# An Aspartate Beside a Greasy Groove: A Nanobody Against RraB

An aspartate on a helix, with oily side chains close by, poses a sharp problem in recognition. Its negative charge calls for a hydrogen bond or a positive partner, while its neighbours would rather meet hydrophobic groups. This aspartate belongs to the ribonuclease E inhibitor RraB from Paracoccaceae, the target here. The binder is a nanobody, a single antibody domain that makes contact mainly through three loops, CDR1, CDR2 and CDR3.

Target sequence: MSDHAELKRENAKILRKLAKELDLSQPREIEFAAAFPTREQAQQAADYLNARAQSRALRATVIAAGDDFDCVLRVHMVPDLYDITDIESVLAEATDRFDGFETAWDFPG

Starting nanobody sequence: QVQLQESGGGLVQAGGSLRLSCAVSGISFSLADLYWYRQAPGKQRELVAIINIYGDTDYADSAKGRFTISRDNTKNTVYLQMDNLKPEDTAVYYCNAGKFFDEYWGQGTQVTVSS

Predicted starting complex, target first:
């Protein structure tokens, strides 16, 4: 189960830990990713997300990740709890819809 | 609480000009694509103009050459400059903001163009 409230609680804990090491008031690149067994499934998820996107701030792409394929969203923003949780929630929905796994976000680099 | 508040509508003679404004609060304006829509009585709401987060613009055919969309990220405001207005431009004009997977609508401002 990955409802919005549970994701928000988990993300709040993560951001509190990161704030001990990083200045979270600064914009930074955030990567959201979900894994799929096939390129077709990952591309279906990316297409779904891109059709739903309401701004050019989000564009989903597909990359190969070992034997799997990742649907990836990268966005440059101040790491806001609500924004991160909203994006992750929609990615999780796409993951469920197209039989993916391992939805997560991180600071790349 | 996200709010979009349009202003600048009114009554104008054909050939005249109006400038609409939409003040946006409660979201990170710089991460939002901004849109103007309009709806004339008895018609479907139609897209008029778009300005994305990079400042790129696009227009409906009916607006090209007469309307200009712009944004001021320091004032969290999007504008629609409407020139050479025609009676068929009479409509309620709505501001819309798209951020990530969410969209937000203003209440609209009436524009009436008399012949």

Residues are numbered sequentially along each chain. The aspartate is the target's Asp83. Around it lie Asp86, Ile87 and Val90 on helices, Val75 and Met77 on strands, and a polar loop containing Gln54, Ser55 and Arg56.

Nothing here was measured in a laboratory: the structures are predicted, and each mutation was judged by how confident a structure prediction model was in the resulting interface. Each round altered the running best, which at first was the starting nanobody. For that starting design the model gave no reliable placement on the target, so its contacts cannot be described.

## Round 1: Ser28Asn + Gly98Gln

Ser28 sits in CDR1 and Gly98 at the beginning of CDR3. The mutations put a larger polar side chain at each position. No trustworthy contacts were known for either original residue.

The double mutant ranked lower, and the starting design was kept. The new placement was also unreliable, so contacts cannot explain the drop or divide it between the two changes.

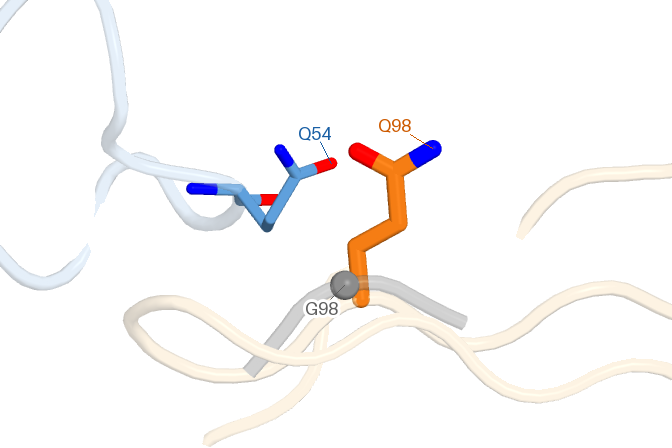
Close-up of Gly98Gln, with the old side chain in gray, the new one in orange and the target's Gln54 in blue. Here and below, any dashes link polar atoms that lie close in one sampled model; the discussion ignores those that don't recur across predictions.

## Round 2: Asn52Tyr + Asp102Ile

Here a polar CDR2 residue became a large aromatic one, and an acidic CDR3 residue became a hydrophobic one. The old contacts were still undefined.

This pair ranked lower than the running best and was dropped. With no dependable pose before or after, the added hydrophobic surface cannot be said to have met any particular part of the target.

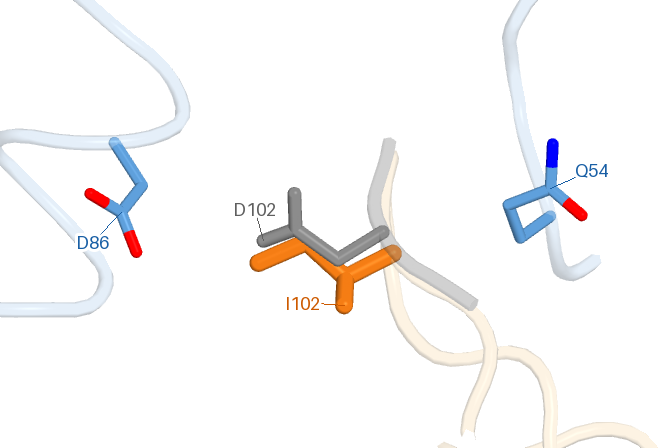
Close-up of Asp102Ile, with the target's Gln54 and Asp86 drawn.

## Round 3: Phe101Gln

Phe101, in the middle of CDR3, was replaced by glutamine, which exchanges an aromatic ring for a polar amide. Its partners on the target were not yet known.

The mutant ranked lower, so Phe101 stayed. Losing a hydrophobic ring may have mattered, but no reliable contacts were available to test that idea.

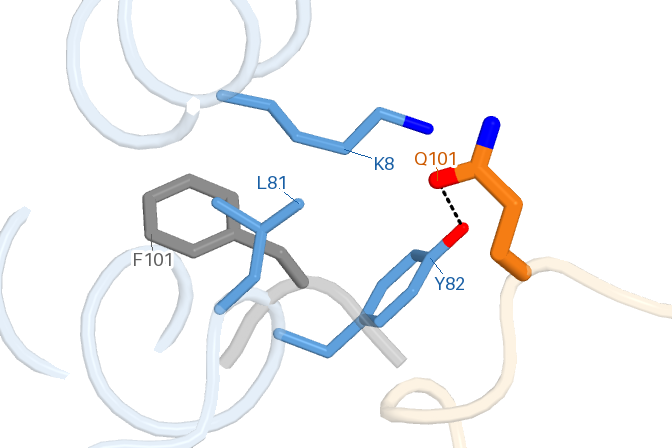
Close-up of Phe101Gln, with the old binder laid onto the new pose and the target's Lys8, Leu81 and Tyr82 drawn.

## Round 4: Leu31Asn

Leu31 is a CDR1 residue, and asparagine is of similar size but polar. What the leucine touched could not be stated with confidence.

Asn31 ranked higher and became part of the running best. The interface was now defined: the asparagine side chain hydrogen-bonded to Asp83 and to the backbone of Val78, both on the target. A polar amide probably suits these partners better than leucine, which cannot form such bonds.

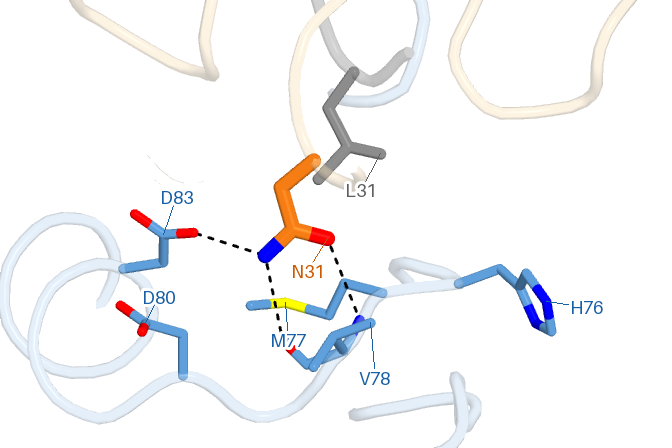
Close-up of Leu31Asn, with the target's His76, Met77, Val78, Asp80 and Asp83 drawn.

## Round 5: Asn31Ile

The same position was then given isoleucine, a hydrophobic residue. At stake were the hydrogen bonds from Asn31 to the target's Asp83 and Val78 backbone.

The mutant ranked far lower, and Asn31 was retained. The model no longer placed the binder reliably. The likely reason is that isoleucine cannot replace those hydrogen bonds and leaves the aspartate's charge unanswered.

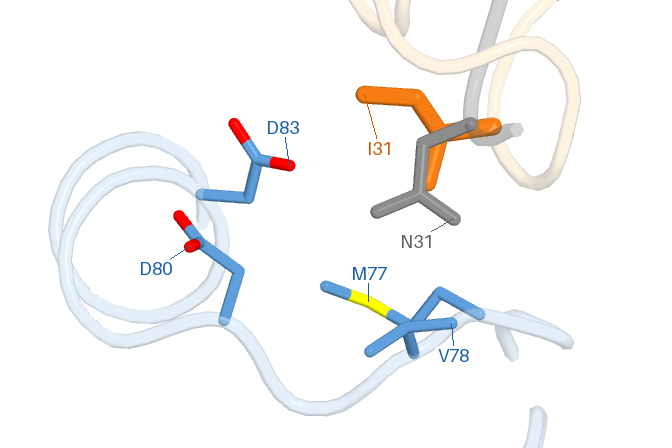
Close-up of Asn31Ile, with the target's Met77, Val78, Asp80 and Asp83 drawn.

## Round 6: Ser28His

Attention returned to Ser28, which now hydrogen-bonded to the target's Asp83. Histidine is larger and brings an aromatic ring.

The result ranked level with the running best, which was left unchanged. His28 lay against the target's Val78 and Asp80 instead of bonding to Asp83, while Asn31 gained some contact with Asp83. Wider contact may have offset the lost hydrogen bond.

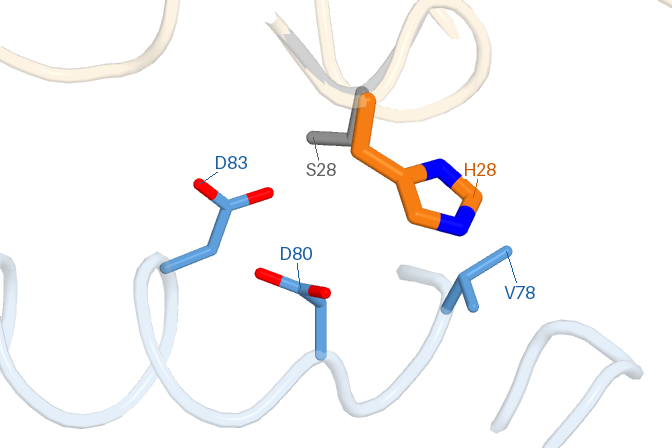
Close-up of Ser28His, with the target's Val78, Asp80 and Asp83 drawn.

## Round 7: Lys99Arg

Lys99, in CDR3, made a salt bridge with the target's Asp83. Arginine carries the same positive charge on a different side chain.

Again the two designs ranked about equal, and Lys99 stayed. Arg99 kept the salt bridge, which plausibly accounts for the small effect. Elsewhere, Ile53 and Tyr54 reached the target's Pro27 and Tyr54 hydrogen-bonded to His76, but Asp33 lost a hydrogen bond to Ser55 and Phe100 lost contact with Leu58. Asp102 also no longer sat close to the like-charged Asp86.

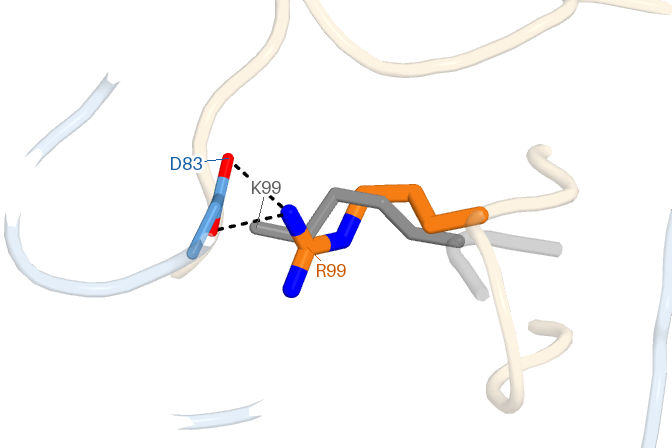
Close-up of Lys99Arg, with the target's Asp83 drawn.

## Round 8: Phe100Ser + Phe101Leu

These neighbours formed the hydrophobic centre of CDR3. Phe100 rested on the target's Leu58, Val75, Met77, Asp83 and Ile87, and its backbone paired with that of Gln54 and Ser55. Phe101 lay among Leu49, Arg52, Ala53, Leu58, Ile87 and Val90.

With serine and leucine in their place, the design ranked far lower and was set aside. No reliable pose remained. The loss of both aromatic rings is a reasonable explanation, though the pair does not show which mattered more.

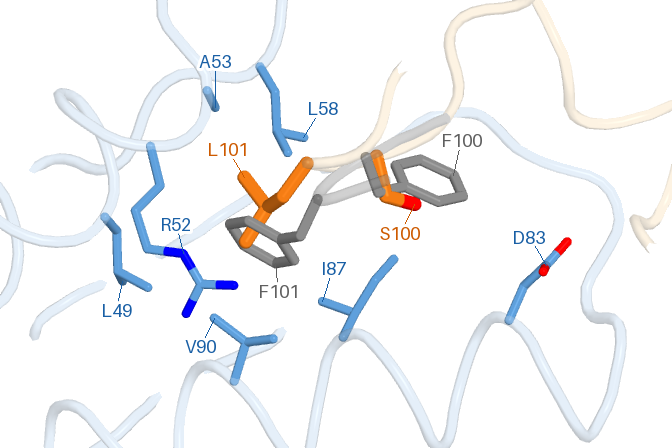
Close-up of Phe101Leu and Phe100Ser, with the target's Leu49, Arg52, Ala53, Leu58, Asp83, Ile87 and Val90 drawn.

## Round 9: Phe100Gln + Phe101Leu

Phe101Leu was tried again, this time with glutamine at position 100. Glutamine is longer than serine but still polar, and it faced the same largely hydrophobic surroundings that Phe100 had occupied.

This version also ranked lower, though not by the large margin seen with serine, and both phenylalanines were kept. The interface again became unreliable. A polar chain is probably a poor substitute for a ring beside Val75, Met77 and Ile87, but the leucine may have contributed.

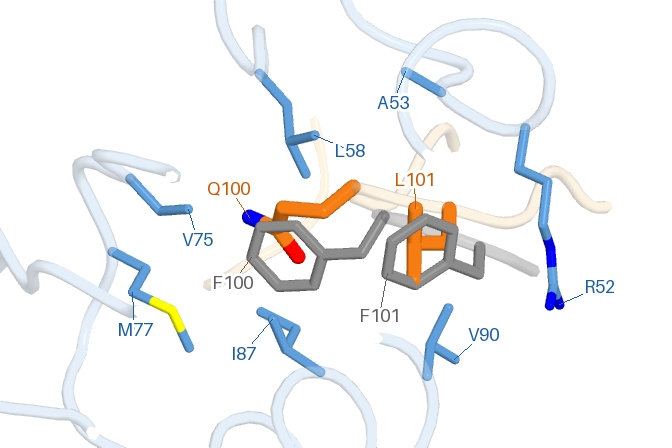
Close-up of Phe100Gln and Phe101Leu, with the target's Arg52, Ala53, Leu58, Val75, Met77, Ile87 and Val90 drawn.

## Round 10: Asn31Ile + Asp102Arg

Isoleucine at 31 was now combined with a charge reversal at 102. Asn31 still held the target's Asp83 and the Val78 backbone, while the binder's Asp102 sat near the target's Asp86, negative beside negative.

The combination ranked far lower and was not carried forward; its pose was unreliable. Asn31Ile alone had already caused a large fall, so the likeliest explanation is the same loss of hydrogen bonding. The effect of Arg102 could not be read from this pair.

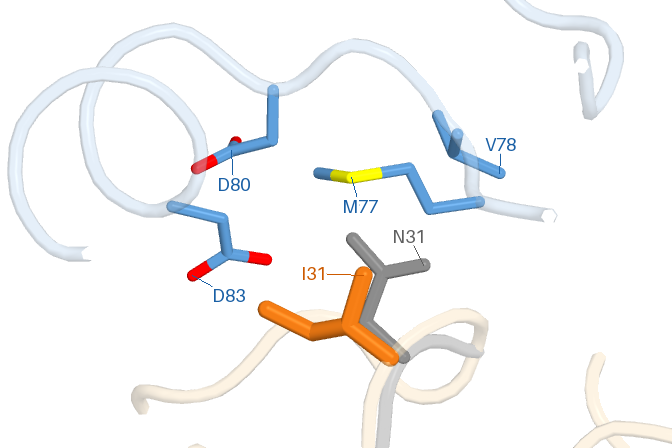
Close-up of Asn31Ile, with the variant laid onto the earlier design's pose and the target's Met77, Val78, Asp80 and Asp83 drawn.

## Round 11: Gly98Ala + Asp102Arg

The charge reversal came back with a different companion. Gly98 only grazed the target's Gln54 and Ser55, and Asp102 remained near Asp86.

This double mutant ranked higher and became the running best. Arg102 formed a salt bridge with the target's Asp86, and Ala98 rested on Gln54. Phe100 gained a backbone hydrogen bond to Ser55 and Phe101 reached Leu73, while Asp33 lost its bond to Ser55. Replacing repulsion with attraction at Asp86 probably helped, although the contribution of Ala98 was not separated.

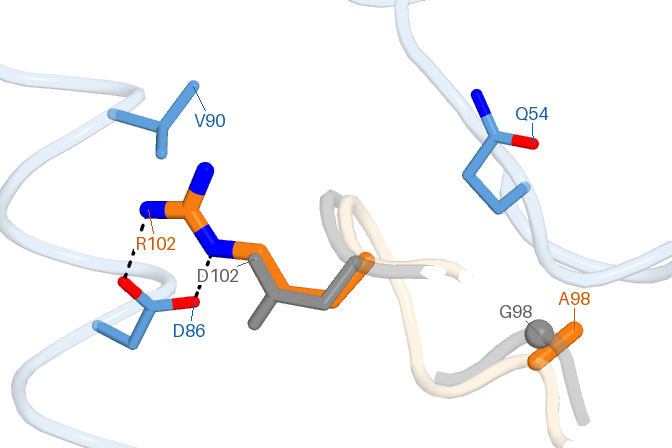
Close-up of Asp102Arg and Gly98Ala, with the target's Gln54, Asp86 and Val90 drawn.

## Round 12: Ser28Arg + Asn31Arg

Two arginines were introduced into CDR1, facing an acidic part of the target. Ser28 touched Asp80 and hydrogen-bonded to Asp83. Asn31 lay against Met77 and Val78, with its hydrogen bonds to Asp83 and the Val78 backbone intact.

The pair ranked far lower, and the earlier residues were restored. Reliable placement was lost. Positive charge alone evidently did not make up for the change; the bulk of arginine at the closely engaged position 31 may be to blame, but neither mutation was tested alone.

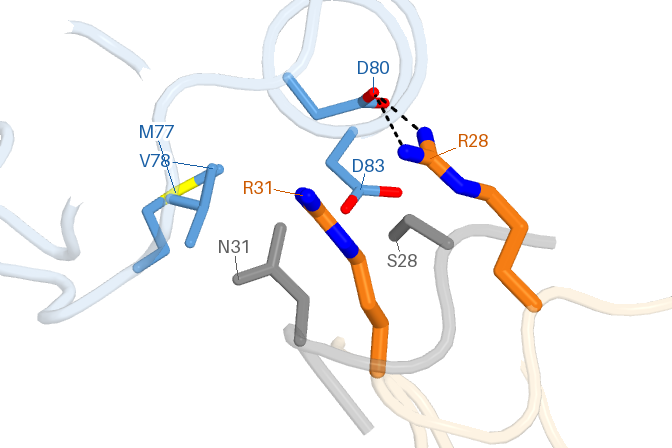
Close-up of Asn31Arg and Ser28Arg, with the target's Met77, Val78, Asp80 and Asp83 drawn.

## Round 13: Asp56Ser

Asp56, in CDR2, had no lasting contact with the target. Serine is smaller and removes its negative charge.

The mutant ranked about the same, and Asp56 was kept. Ser56 made no lasting contact either, which fits a position outside the working interface.

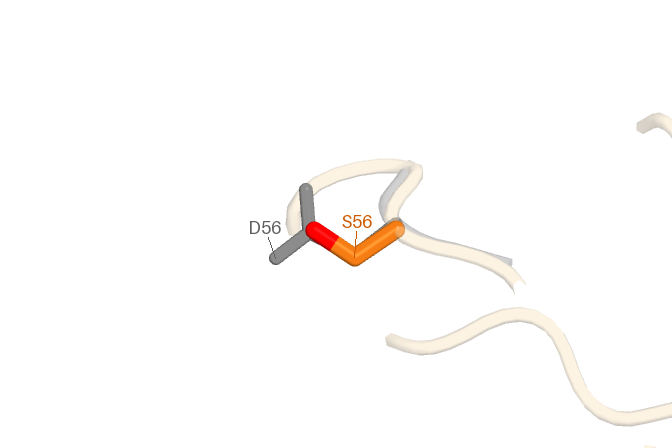
Close-up of Asp56Ser, where no target residue is close enough to be drawn.

## Round 14: Ile53Thr + Lys99Ala

This round shortened two side chains that both touched the target. Ile53 of CDR2 lay on His76, and Lys99 of CDR3 held its salt bridge with Asp83.

The trimmed design ranked higher and was carried forward. Thr53 had no lasting contact and Ala99 only brushed Ser55. Meanwhile, the side chain of Asp33 hydrogen-bonded to the backbone of the target's Arg56, and Ile50 touched Arg56. These gains may have compensated, but the contacts do not fully explain why losing a salt bridge was tolerated, or which mutation helped.

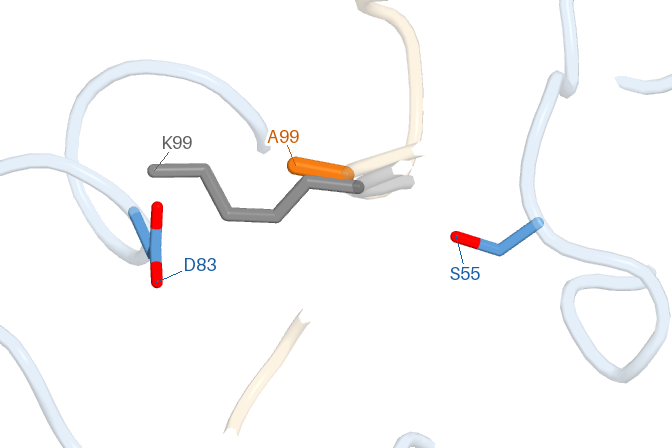
Close-up of Lys99Ala, with the target's Ser55 and Asp83 drawn.

## Round 15: Glu103Pro

Glu103, near the end of CDR3, rested on the target's Gln54. Proline has no charge and a rigid ring.

It ranked far lower, so Glu103 remained. Pro103 still touched Gln54, and Asp33 gained a hydrogen bond to Ser55, but Ile50 lost Arg56 and the Phe100 backbone lost its bond to Ser55. Proline's rigidity may have disturbed the loop, since the direct contact itself survived.

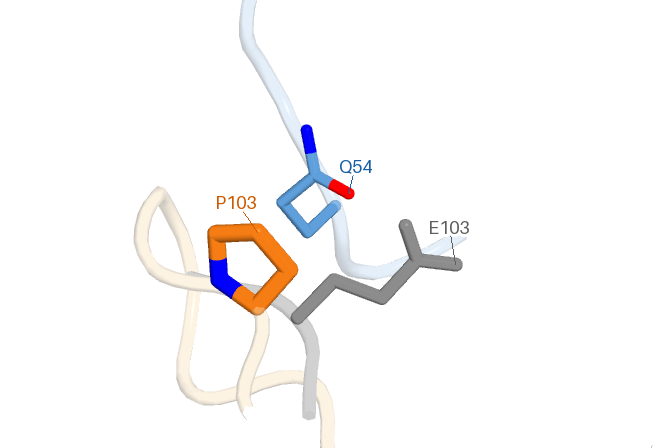
Close-up of Glu103Pro, with the target's Gln54 drawn.

## Round 16: Asp33Gln

The CDR1 residue Asp33 hydrogen-bonded through its side chain to the backbone of the target's Arg56. Glutamine is still polar, but longer and uncharged.

The substitution ranked far lower and was rejected. Gln33 barely met Arg56, and the Ile50 contact with Arg56 and the Phe100 backbone bond to Ser55 also disappeared. A negative charge close to an arginine is probably worth keeping.

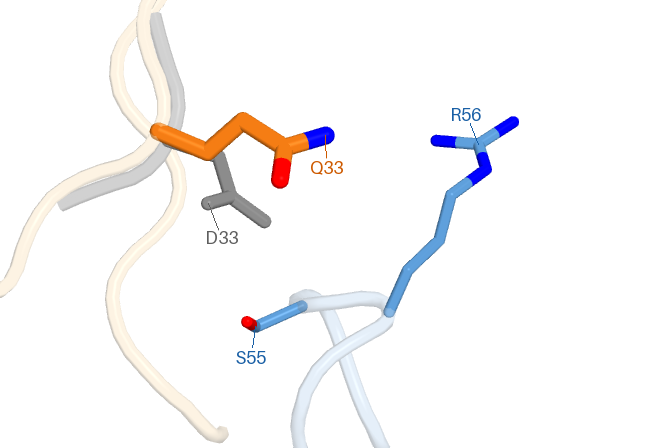
Close-up of Asp33Gln, with the target's Ser55 and Arg56 drawn.

## Round 17: Asn31Met + Phe100Tyr

Methionine replaced the hydrogen-bonding Asn31, and tyrosine added a hydroxyl group to the Phe100 ring. Asn31 was bound to the target's Asp83 and Val78, while Phe100 sat among Leu58, Val75, Met77, Asp83 and Ile87.

The double mutant ranked far lower, leaving the running best unchanged, and its pose was unreliable. Methionine cannot supply asparagine's hydrogen bonds, a likely cause given the earlier isoleucine result. Whether tyrosine also did harm remains unknown.

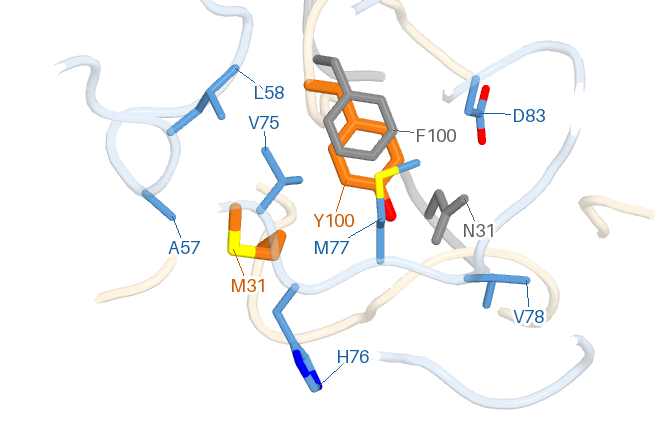
Close-up of Phe100Tyr and Asn31Met, with the target's Ala57, Leu58, Val75, His76, Met77, Val78 and Asp83 drawn.

## Round 18: Tyr104Glu

Tyr104, at the end of CDR3, only skimmed the target's Tyr82. Glutamate replaced its aromatic ring with a negative charge.

The mutant ranked far lower, and Tyr104 was kept. Glu104 had no lasting contact, and the Asp33 and Ile50 contacts with Arg56 vanished, as did the Phe100 backbone bond to Ser55. So slight a direct contact does not account for so large a fall; the ring may instead help support the loop.

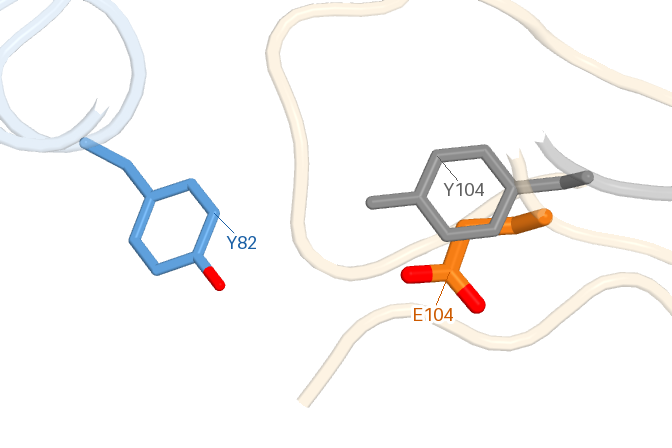
Close-up of Tyr104Glu, with the target's Tyr82 drawn.

## Round 19: Ser28Lys

Ser28 now touched the target's Asp80. Lysine offered a longer side chain with a positive charge.

This mutation ranked higher and became the running best. Lys28 lay against both Val78 and Asp80. Its charge probably suits this acidic neighbourhood, although no salt bridge was predicted.

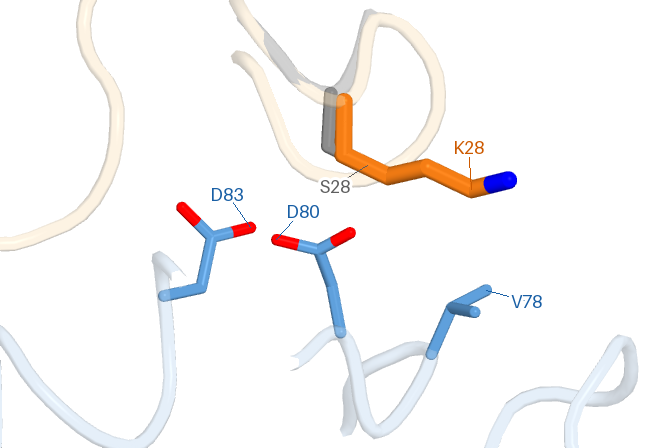
Close-up of Ser28Lys, with the target's Val78, Asp80 and Asp83 drawn.

## The final design

The design from the last round was the overall best, and it ranked far higher than the starting nanobody. Its predicted interface is confident, but whether it binds in reality is unknown.

Final nanobody sequence: QVQLQESGGGLVQAGGSLRLSCAVSGIKFSNADLYWYRQAPGKQRELVAIINTYGDTDYADSAKGRFTISRDNTKNTVYLQMDNLKPEDTAVYYCNAAAFFREYWGQGTQVTVSS

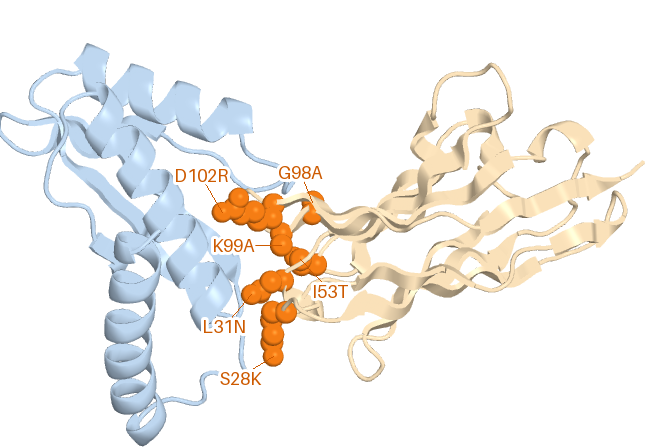
The whole final complex, with the target in pale blue, the binder in pale orange and the side chains that differ from the start shown as orange spheres.

## What this target wants from a binder

The predictions favor a hydrophobic centre with well-matched polar contacts around it. In CDR3, Phe100 and Phe101 fill the groove lined by the target's Val75, Met77, Ile87, Leu49 and Val90. Keeping both aromatic rings is the safest reading, although their replacements were mostly tested together.

Position 31 calls for asparagine, whose side chain can serve both Asp83 and the Val78 backbone. Isoleucine alone was strongly unfavorable, and the pairs containing methionine or arginine there also failed. At position 28, lysine is favored beside Asp80 and Val78, and histidine was neutral. Arginine remains unresolved because it was tried only alongside Asn31Arg.

Near Asp86, a positive residue at position 102 looks sensible, with the reservation that Arg102 succeeded together with Ala98. Positive charge is not needed everywhere: Lys99 could give way to alanine when Ile53 also became threonine. At position 33, aspartate is favored near Arg56, and glutamine is best avoided.

Residues with modest contacts can still matter. The predictions favor keeping Glu103 over proline and Tyr104 over glutamate, while Asp56 appears free to vary. Above all, avoid placing hydrophobic side chains where Asp83 needs a hydrogen bond, or polar ones where the groove needs a ring.